Side-chain edits in a minibinder against a DUF7480 protein

The binder covers a patch of β-strands on the target, along with neighboring loops and a short helical turn, a surface that mixes nonpolar, polar and charged side chains. The target is a DUF7480 domain-containing protein from Enterobacterales, possibly just one domain of it, and the binder is a 67-residue miniprotein.

Target sequence: MTILNKSVISLIILLSGCTLGDNLEHRYTKETVVPAHMRNNDVCLSLPIHINETVVSAITYNTEKPLEQVIYPSDKQPESGLFCILPSEFKFKTGQEYLTQIEVNIRVDGEDKKTTRKAYVSAFQVVQKGDSFDIIQTVHK

Starting binder sequence: QPEPELVGEDEDDDGNLLYLFAVPLKSLDGETYTYIFRAADPDDPKSTHPTHILRPGDKYDGYEVPQ

This is the structural model for those sequences.
């Protein structure tokens, strides 16, 4: 009984792993956590973006109120490794947790039709520090 | 407001089952995107695991974004 149960469980796990396809989400499951900081009134993410990477989408949302969200314009790109969110683009509220996700295409030399994506993510709160603001990094899992 | 639609299954890095949801969203420049996110609880499909924002014509593993 016990040995057969363990064997059946192991077989089910192996079949599920094979049928779920190790190719489906590989190019999209890698997330790189990046820091966010205040620059004047902007919230800026420091992206270790490479020359073969191009931003294809970016979103900020309140993790507890996902309807409080914004998708940035498709032509918004980091400048000097900084992806800065202006107050006119999104208004952060103190005491609320937000997640910013930036997806990039990764171009591999010699394979013009092959595209892979990864994400840079930052989870944070905006908090009041005296008469200024600060960023507290949080963990989003 | 549109409700998220279950469109598939995924796994986290530890092999735990996640459910893929799709919801149409508008960007600041007025384009309609499909936001794909992963949720651990299919009955509470809050975005807990970011994945993809798809443009019209993009494909995500068998899901095709409406034109």
């Amino acid at each position: 009984m016990t040995i057969l149960n363990k064997s059946v469980i192991s077989l089910i796990i192996l079949l599920s792993g094979c049928t779920l396809g190790d190719n489906l989400e590989h190019r999209y499951t890698k997330e790189t956590v990046v820091p966010a900081h205040m620059r004047n009134n902007d919230v800026c993410l420091s992206l270790p973006i490479h020359i073969n990477e191009t931003v294809v989408s970016a979103i900020t949302y309140n993790t507890e109120k996902p309807l409080e969200q914004v998708i940035y314009p498709s032509d918004k790109q980091p400048e000097s490794g900084l992806f800065c969110i202006l107050p006119s683009e999104f208004k952060f509220k103190t005491g609320q947790e937000y997640l910013t996700q930036i997806e990039v295409n990764i171009r591999v030399d010699g394979e013009d039709k092959k595209t892979t994506r990864k994400a840079y993510v930052s989870a944070f709160q905006v908090v009041q520090k005296g008469d200024s603001f600060d960023i507290i990094q949080t963990v989003h899992k | 407001q549109p409700e998220p639609e279950l469109v598939g299954e995924d796994e986290d890095d530890d092999g735990n089952l996640l459910y893929l949801f799709a919801v149409p969203l508008k960007s600041l420049d007025g384009e309609t995107y499909t936001y794909i996110f992963r949720a651990a609880d299919p009955d509470d499909p809050k975005s807990t695991h970011p994945t993809h924002i798809l443009r019209p014509g993009d494909k995500y593993d068998g899901y095709e974004v409406p034109q």

The structures here are models, and every verdict on binding is predicted from them rather than measured. Each step compares a variant with the parent, the best design so far.

Problem: What follows from changing binder glutamate 31 to aspartate and aspartate 61 to glutamate?

Solution: Predicted binding is about the same, so the parent stays. Both edits keep the negative charge and alter only reach. Binder Asp31 grazes target Ser74, where glutamate has no steady contact, and position 61 brushes target Leu24 either way. The binder shifts, but both side chains remain peripheral.

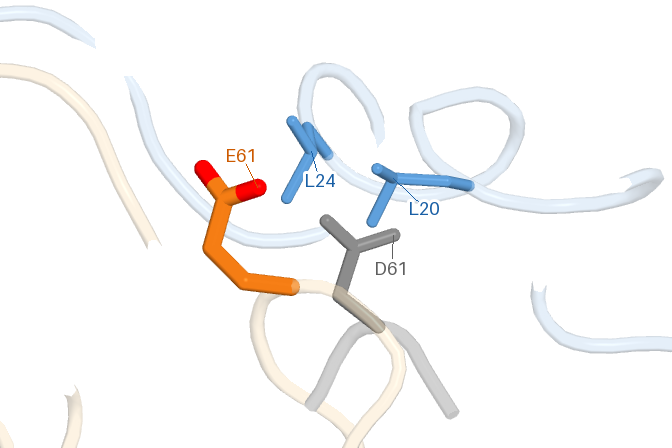
Binder aspartate 61 to glutamate, with the old side chain overlaid in gray, the new one in orange, and target Leu20 and Leu24 in blue. These views use one predicted model apiece and draw its polar contacts as dashes; the text goes by what most predictions agree on, which may be fewer bonds.

Problem: How does the binder fare with glutamine 1 to glutamate and serine 47 to proline?

Solution: There is no appreciable predicted change, and neither edit is kept. Binder Pro47 rests against target Pro66, whereas serine only skims target Tyr61. Meanwhile binder position 1 lets go of target Leu67, so the effects may offset each other.

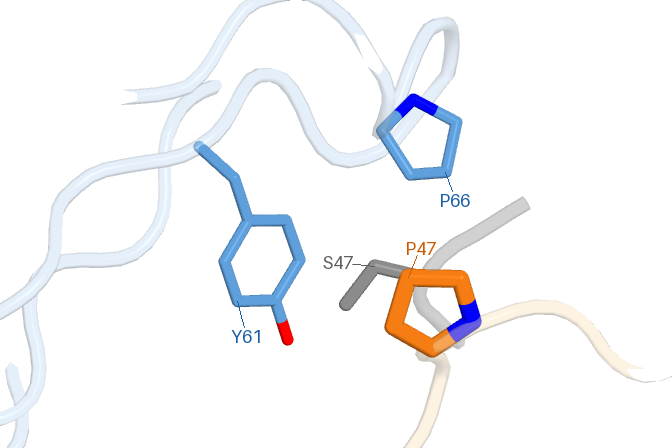
Binder serine 47 to proline, with target Tyr61 and Pro66.

Problem: What if binder serine 47 to proline comes with isoleucine 53 to leucine?

Solution: The pair brings a predicted gain and becomes the parent. Binder Pro47 now lies against both Tyr61 and Pro66 of the target. Binder Leu53 retains the packing with target Ser57 and Ile59 and adds Ile71, though a backbone hydrogen bond to target Arg117 goes. Broader nonpolar contact may explain the gain, but neither edit is tested alone.

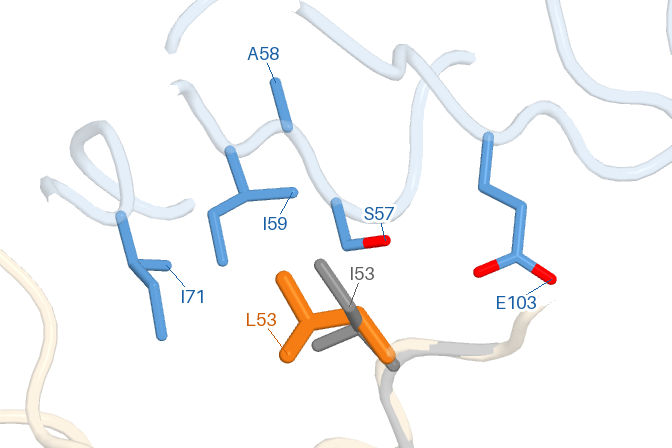
Binder isoleucine 53 to leucine, overlaid near target Ser57, Ile59, Ile71 and Glu103.

Problem: What is the effect of binder glycine 57 to aspartate with tyrosine 60 to phenylalanine?

Solution: The prediction holds level, and the parent is retained. Binder position 57 gives up faint contact with target Gly21 and Asp22. Binder Phe60 loses the tyrosine's packing on target Arg27 and its hydrogen bond to that residue's backbone, which suggests these contacts contribute little.

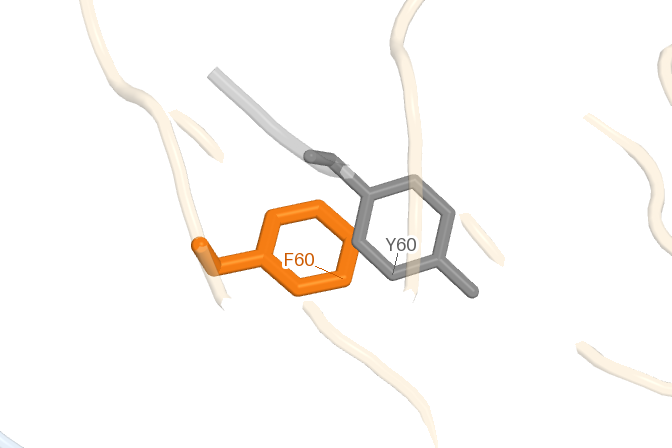
Binder tyrosine 60 to phenylalanine, with no target residue near enough to draw.

Problem: Where do serine 27 to valine and aspartate 58 to tyrosine leave the binder?

Solution: They cause a large predicted loss and are dropped. In the parent, binder Ser27 touches target Ile71, while binder Asp58 hydrogen-bonds to the backbone of target Asp22 and forms a salt bridge with target Arg117. Tyrosine cannot supply that charge, and both replacements add bulk. The variant cannot be placed reliably on the target, however, so the cause is uncertain.

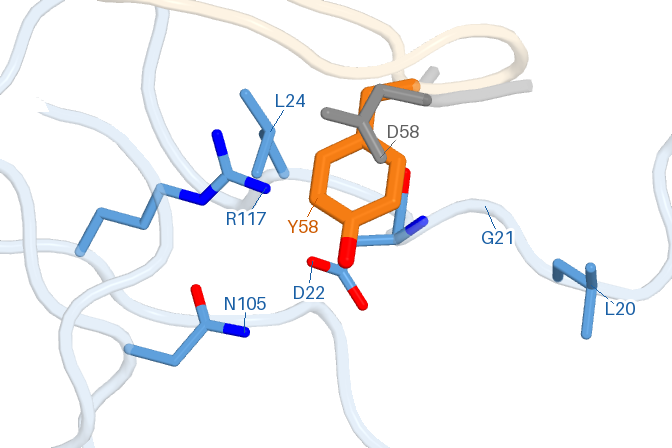
Binder aspartate 58 to tyrosine, laid onto the parent's pose near target Asp22, Leu24 and Arg117.

Problem: What comes of binder glutamine 1 to glutamate together with aspartate 61 to arginine?

Solution: A predicted gain makes this the new parent. Binder Glu1 meets target Leu67 as glutamine does. The charge reversal at binder loop position 61 removes a salt bridge to target Arg27, leaving a light touch on target Leu20. Elsewhere, binder His52 packs against target Glu103 and the backbone of binder Leu53 bonds to target Arg117. The edited residues' own contacts do not explain the gain.

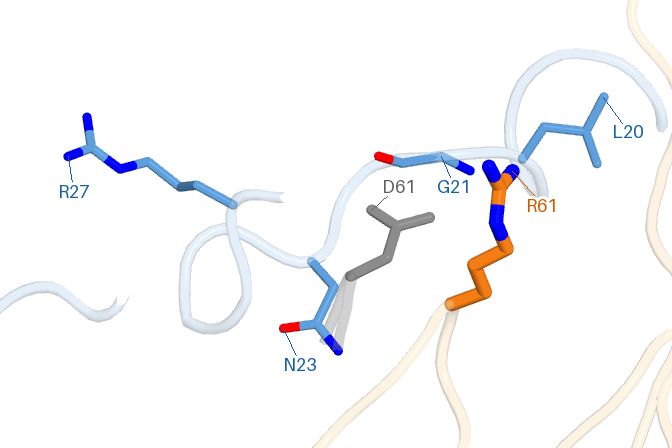
Binder aspartate 61 to arginine, with target Leu20, Gly21, Asn23 and Arg27.

Problem: How do binder leucine 28 to arginine and tyrosine 60 to histidine compare with the parent?

Solution: The predicted loss is large, and the parent stands. Binder Arg28 preserves leucine's contacts with target Val70, Pro73 and Glu89 and its backbone pairing with Ile71, even adding hydrogen bonds to the target backbone at Ser88 and Glu89. Binder His60 loses the tyrosine's packing against target Tyr28. That lost contact, or the cost of putting a charge beside nonpolar residues, may outweigh the new bonds.

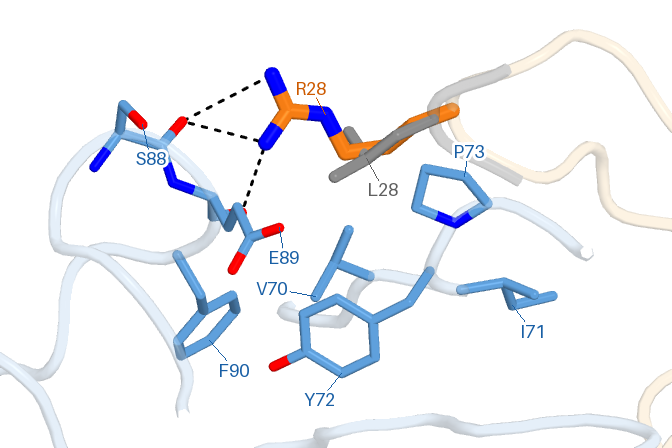
Binder leucine 28 to arginine, with target Val70, Ile71, Pro73, Ser88 and Glu89.

Problem: What happens with binder tyrosine 33 to phenylalanine and tyrosine 35 to tryptophan?

Solution: The result is a large predicted gain, and both edits carry forward. These residues share the binder's third strand. Phe33 stays against target Ile71 without the hydroxyl, while Trp35 keeps target Ile59 and Tyr61 and also reaches Pro66. A less polar ring beside a broader one plausibly covers this hydrophobic patch better, though their shares cannot be separated. Binder Lys46, Arg55 and Lys59 also pick up contacts.

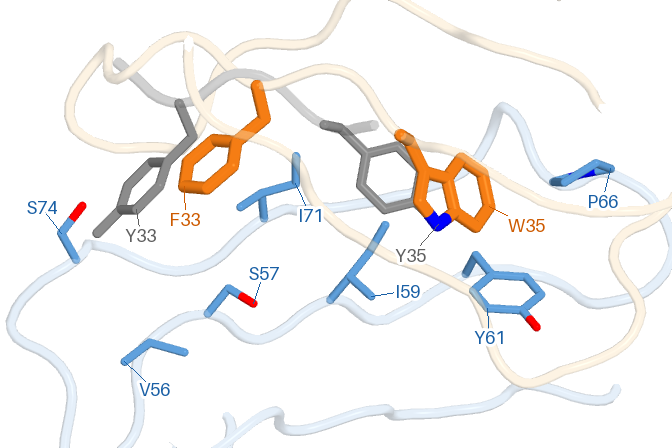
Binder tyrosine 35 to tryptophan and tyrosine 33 to phenylalanine, with target Ile59, Tyr61, Pro66 and Ile71.

Problem: How does the binder respond to threonine 51 to serine and lysine 59 to serine?

Solution: It suffers a large predicted loss, so the parent remains. Binder Thr51 hydrogen-bonds to target Gln101. Binder Lys59 bonds to target Thr19, leans on Asn23 and pairs its backbone with those of Asp22 and Leu24. Smaller serines might support these regions less well, but the variant has no trustworthy pose to show it.

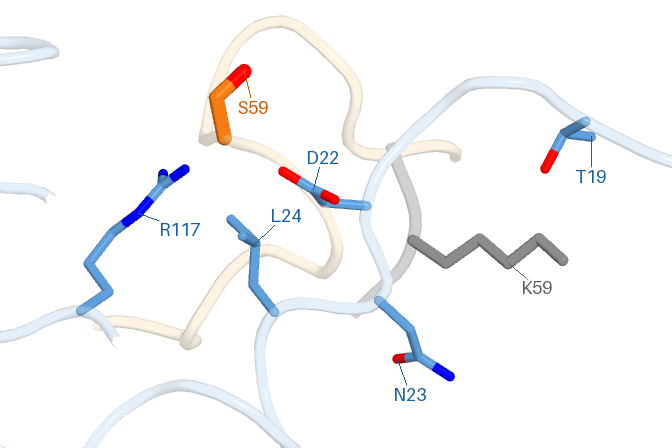
Binder lysine 59 to serine, laid onto the parent's pose near target Thr19, Asp22, Asn23 and Leu24.

Problem: What do binder leucine 28 to proline and lysine 46 to arginine do?

Solution: They give a predicted loss and are set aside. Proline has no amide hydrogen to donate, and binder Pro28 loses the backbone bond to target Ile71 along with packing on Val70 and Glu89, retaining only Pro73. Binder Arg46 keeps the salt bridge to target Glu64, though not the packing. Position 28 therefore seems the likelier cause.

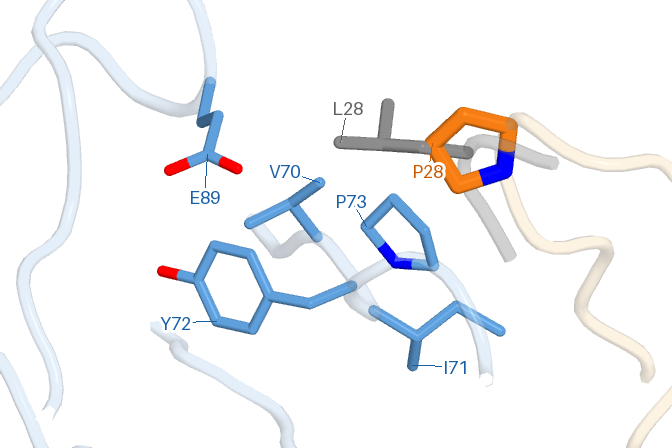
Binder leucine 28 to proline, with target Val70, Ile71, Pro73 and Glu89.

Problem: What results from binder glutamate 31 to asparagine and proline 50 to tyrosine?

Solution: Neither gain nor loss is predicted, and the parent stays. Binder Asn31 lacks the glutamate's hydrogen bond to target Ser74. Binder Tyr50 keeps target Tyr28 and trades target Glu31 for Gln101 and Ala119, while neighboring binder His49 loses hydrogen bonds. The larger ring seems to rearrange contacts without net benefit.

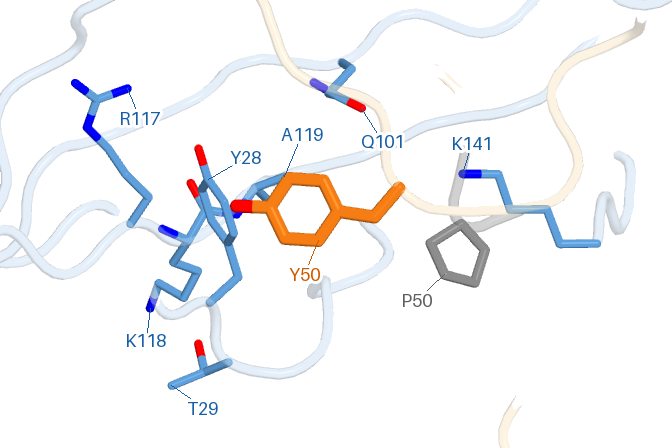
Binder proline 50 to tyrosine, with target Tyr28, Gln101 and Ala119.

Problem: How does the design rank after binder proline 47 to tyrosine and glutamate 64 to glutamine?

Solution: A large predicted loss leaves the parent in place. Binder Tyr47 loses the proline's seat on target Tyr61 and Pro66, the pose moves, and binder Lys46 parts from its salt-bridge partner, target Glu64. The binder's own position 64 makes no steady contact in either form, which points toward disruption of the loop around position 47.

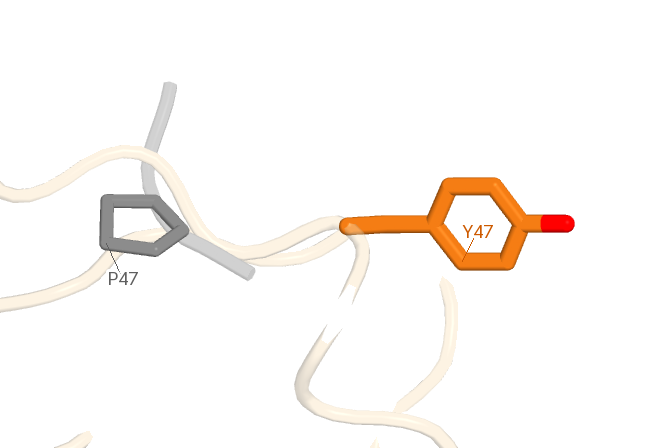
Binder proline 47 to tyrosine, with no target residue within drawing range.

Problem: What follows from binder leucine 53 to proline and lysine 59 to threonine?

Solution: Predicted binding is essentially unchanged, and the edits are not adopted. Binder Pro53 still meets target Ser57 and Ile59 but misses Ile71. Binder Thr59 gives up target Thr19 and Asn23 yet preserves backbone pairing with Asp22 and Leu24. Threonine suits strands, and that pairing may matter more than the lysine side chain.

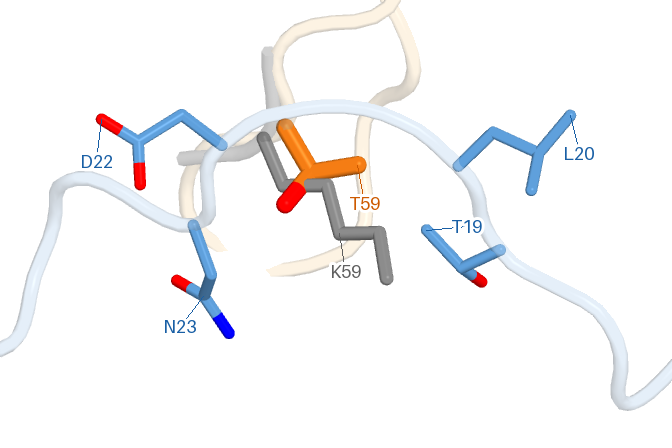
Binder lysine 59 to threonine, with target Thr19, Leu20, Asp22 and Asn23.

Problem: What about binder leucine 53 to asparagine with glutamate 64 to serine?

Solution: The variant is predicted to roughly match the parent, which is kept. Binder Asn53 loses target Ile59 but still touches Ser57 and Ile71, and its new hydrogen bond to Ser57 may compensate. Binder position 64 remains off the interface.

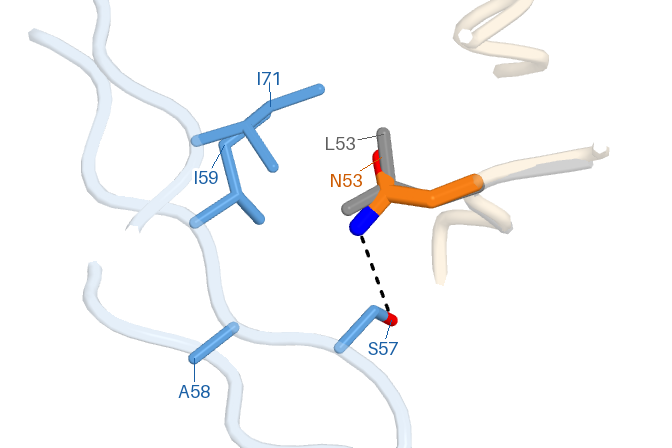
Binder leucine 53 to asparagine, with target Ser57, Ala58, Ile59 and Ile71.

Problem: How does the binder fare with arginine 55 to threonine and aspartate 58 to asparagine?

Solution: No real change is predicted, so the parent continues. Binder position 55 loses its hydrogen bond to the backbone of target Val56, and binder positions 58 and 59 lose theirs to target Asp22. Neutral Asn58 also removes a close approach of like charges with that aspartate, perhaps balancing the cost.

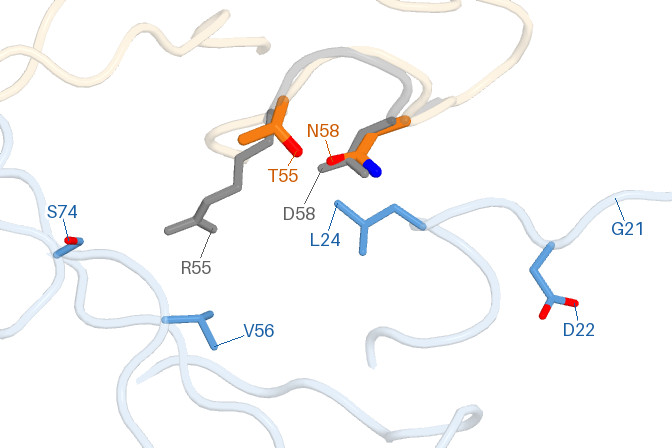
Binder aspartate 58 to asparagine and arginine 55 to threonine, with target Asp22, Leu24 and Val56.

Problem: What is the effect of binder leucine 54 to phenylalanine and arginine 55 to methionine?

Solution: This pair yields a predicted loss and is not kept. Binder Leu54 nestles against target Leu24, whereas Phe54 only grazes target Arg27. Binder Met55 loses the bond to target Val56, the pose shifts, and binder Lys59 separates from target Asp22 and Asn23. The previous step tolerates similar losses at 55 and 59, so the bulkier ring at 54 is the stronger suspect.

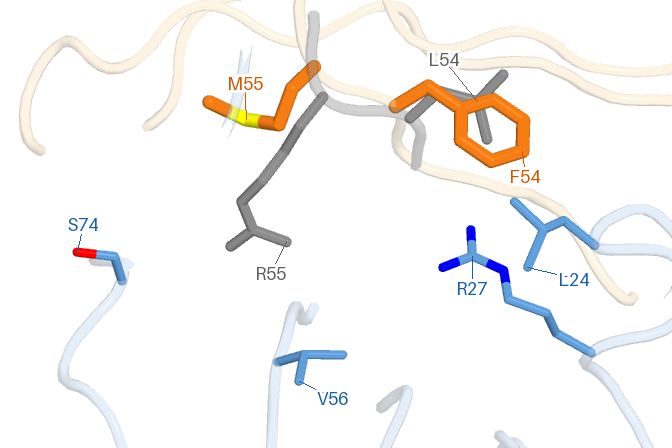
Binder leucine 54 to phenylalanine and arginine 55 to methionine, with target Leu24, Arg27 and Val56.

The best design overall is the parent from the eighth step, a large predicted gain over the start with a confidently modeled interface. It carries glutamine 1 to glutamate, tyrosine 33 to phenylalanine, tyrosine 35 to tryptophan, serine 47 to proline, isoleucine 53 to leucine and aspartate 61 to arginine.

Final binder sequence: EPEPELVGEDEDDDGNLLYLFAVPLKSLDGETFTWIFRAADPDDPKPTHPTHLLRPGDKYRGYEVPQ

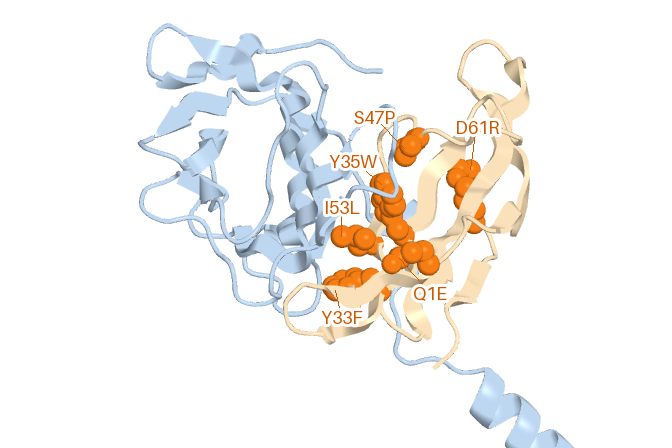
The final complex, with the target pale blue, the binder pale orange and side chains that differ from the start as orange spheres.

The predictions favor nonpolar cover over target Ile59, Tyr61, Pro66 and Ile71, supplied by aromatic Phe33 and Trp35 and compact Pro47 on the binder. They also favor binder leucines at 28, beside target Val70 and Pro73, and at 54, against target Leu24. Backbone hydrogen bonds from binder positions 28, 51 and 59 frame this packing and appear worth preserving. Binder position 53 accepts leucine, proline or asparagine, 59 accepts lysine or threonine, and 31 tolerates several polar residues.

The predictions disfavor binder variants with arginine or proline at 28, tyrosine at 47, phenylalanine at 54, serines at both 51 and 59, or valine at 27 with tyrosine at 58. Each of these cautions rests on paired edits, so the blame on any single residue remains an inference.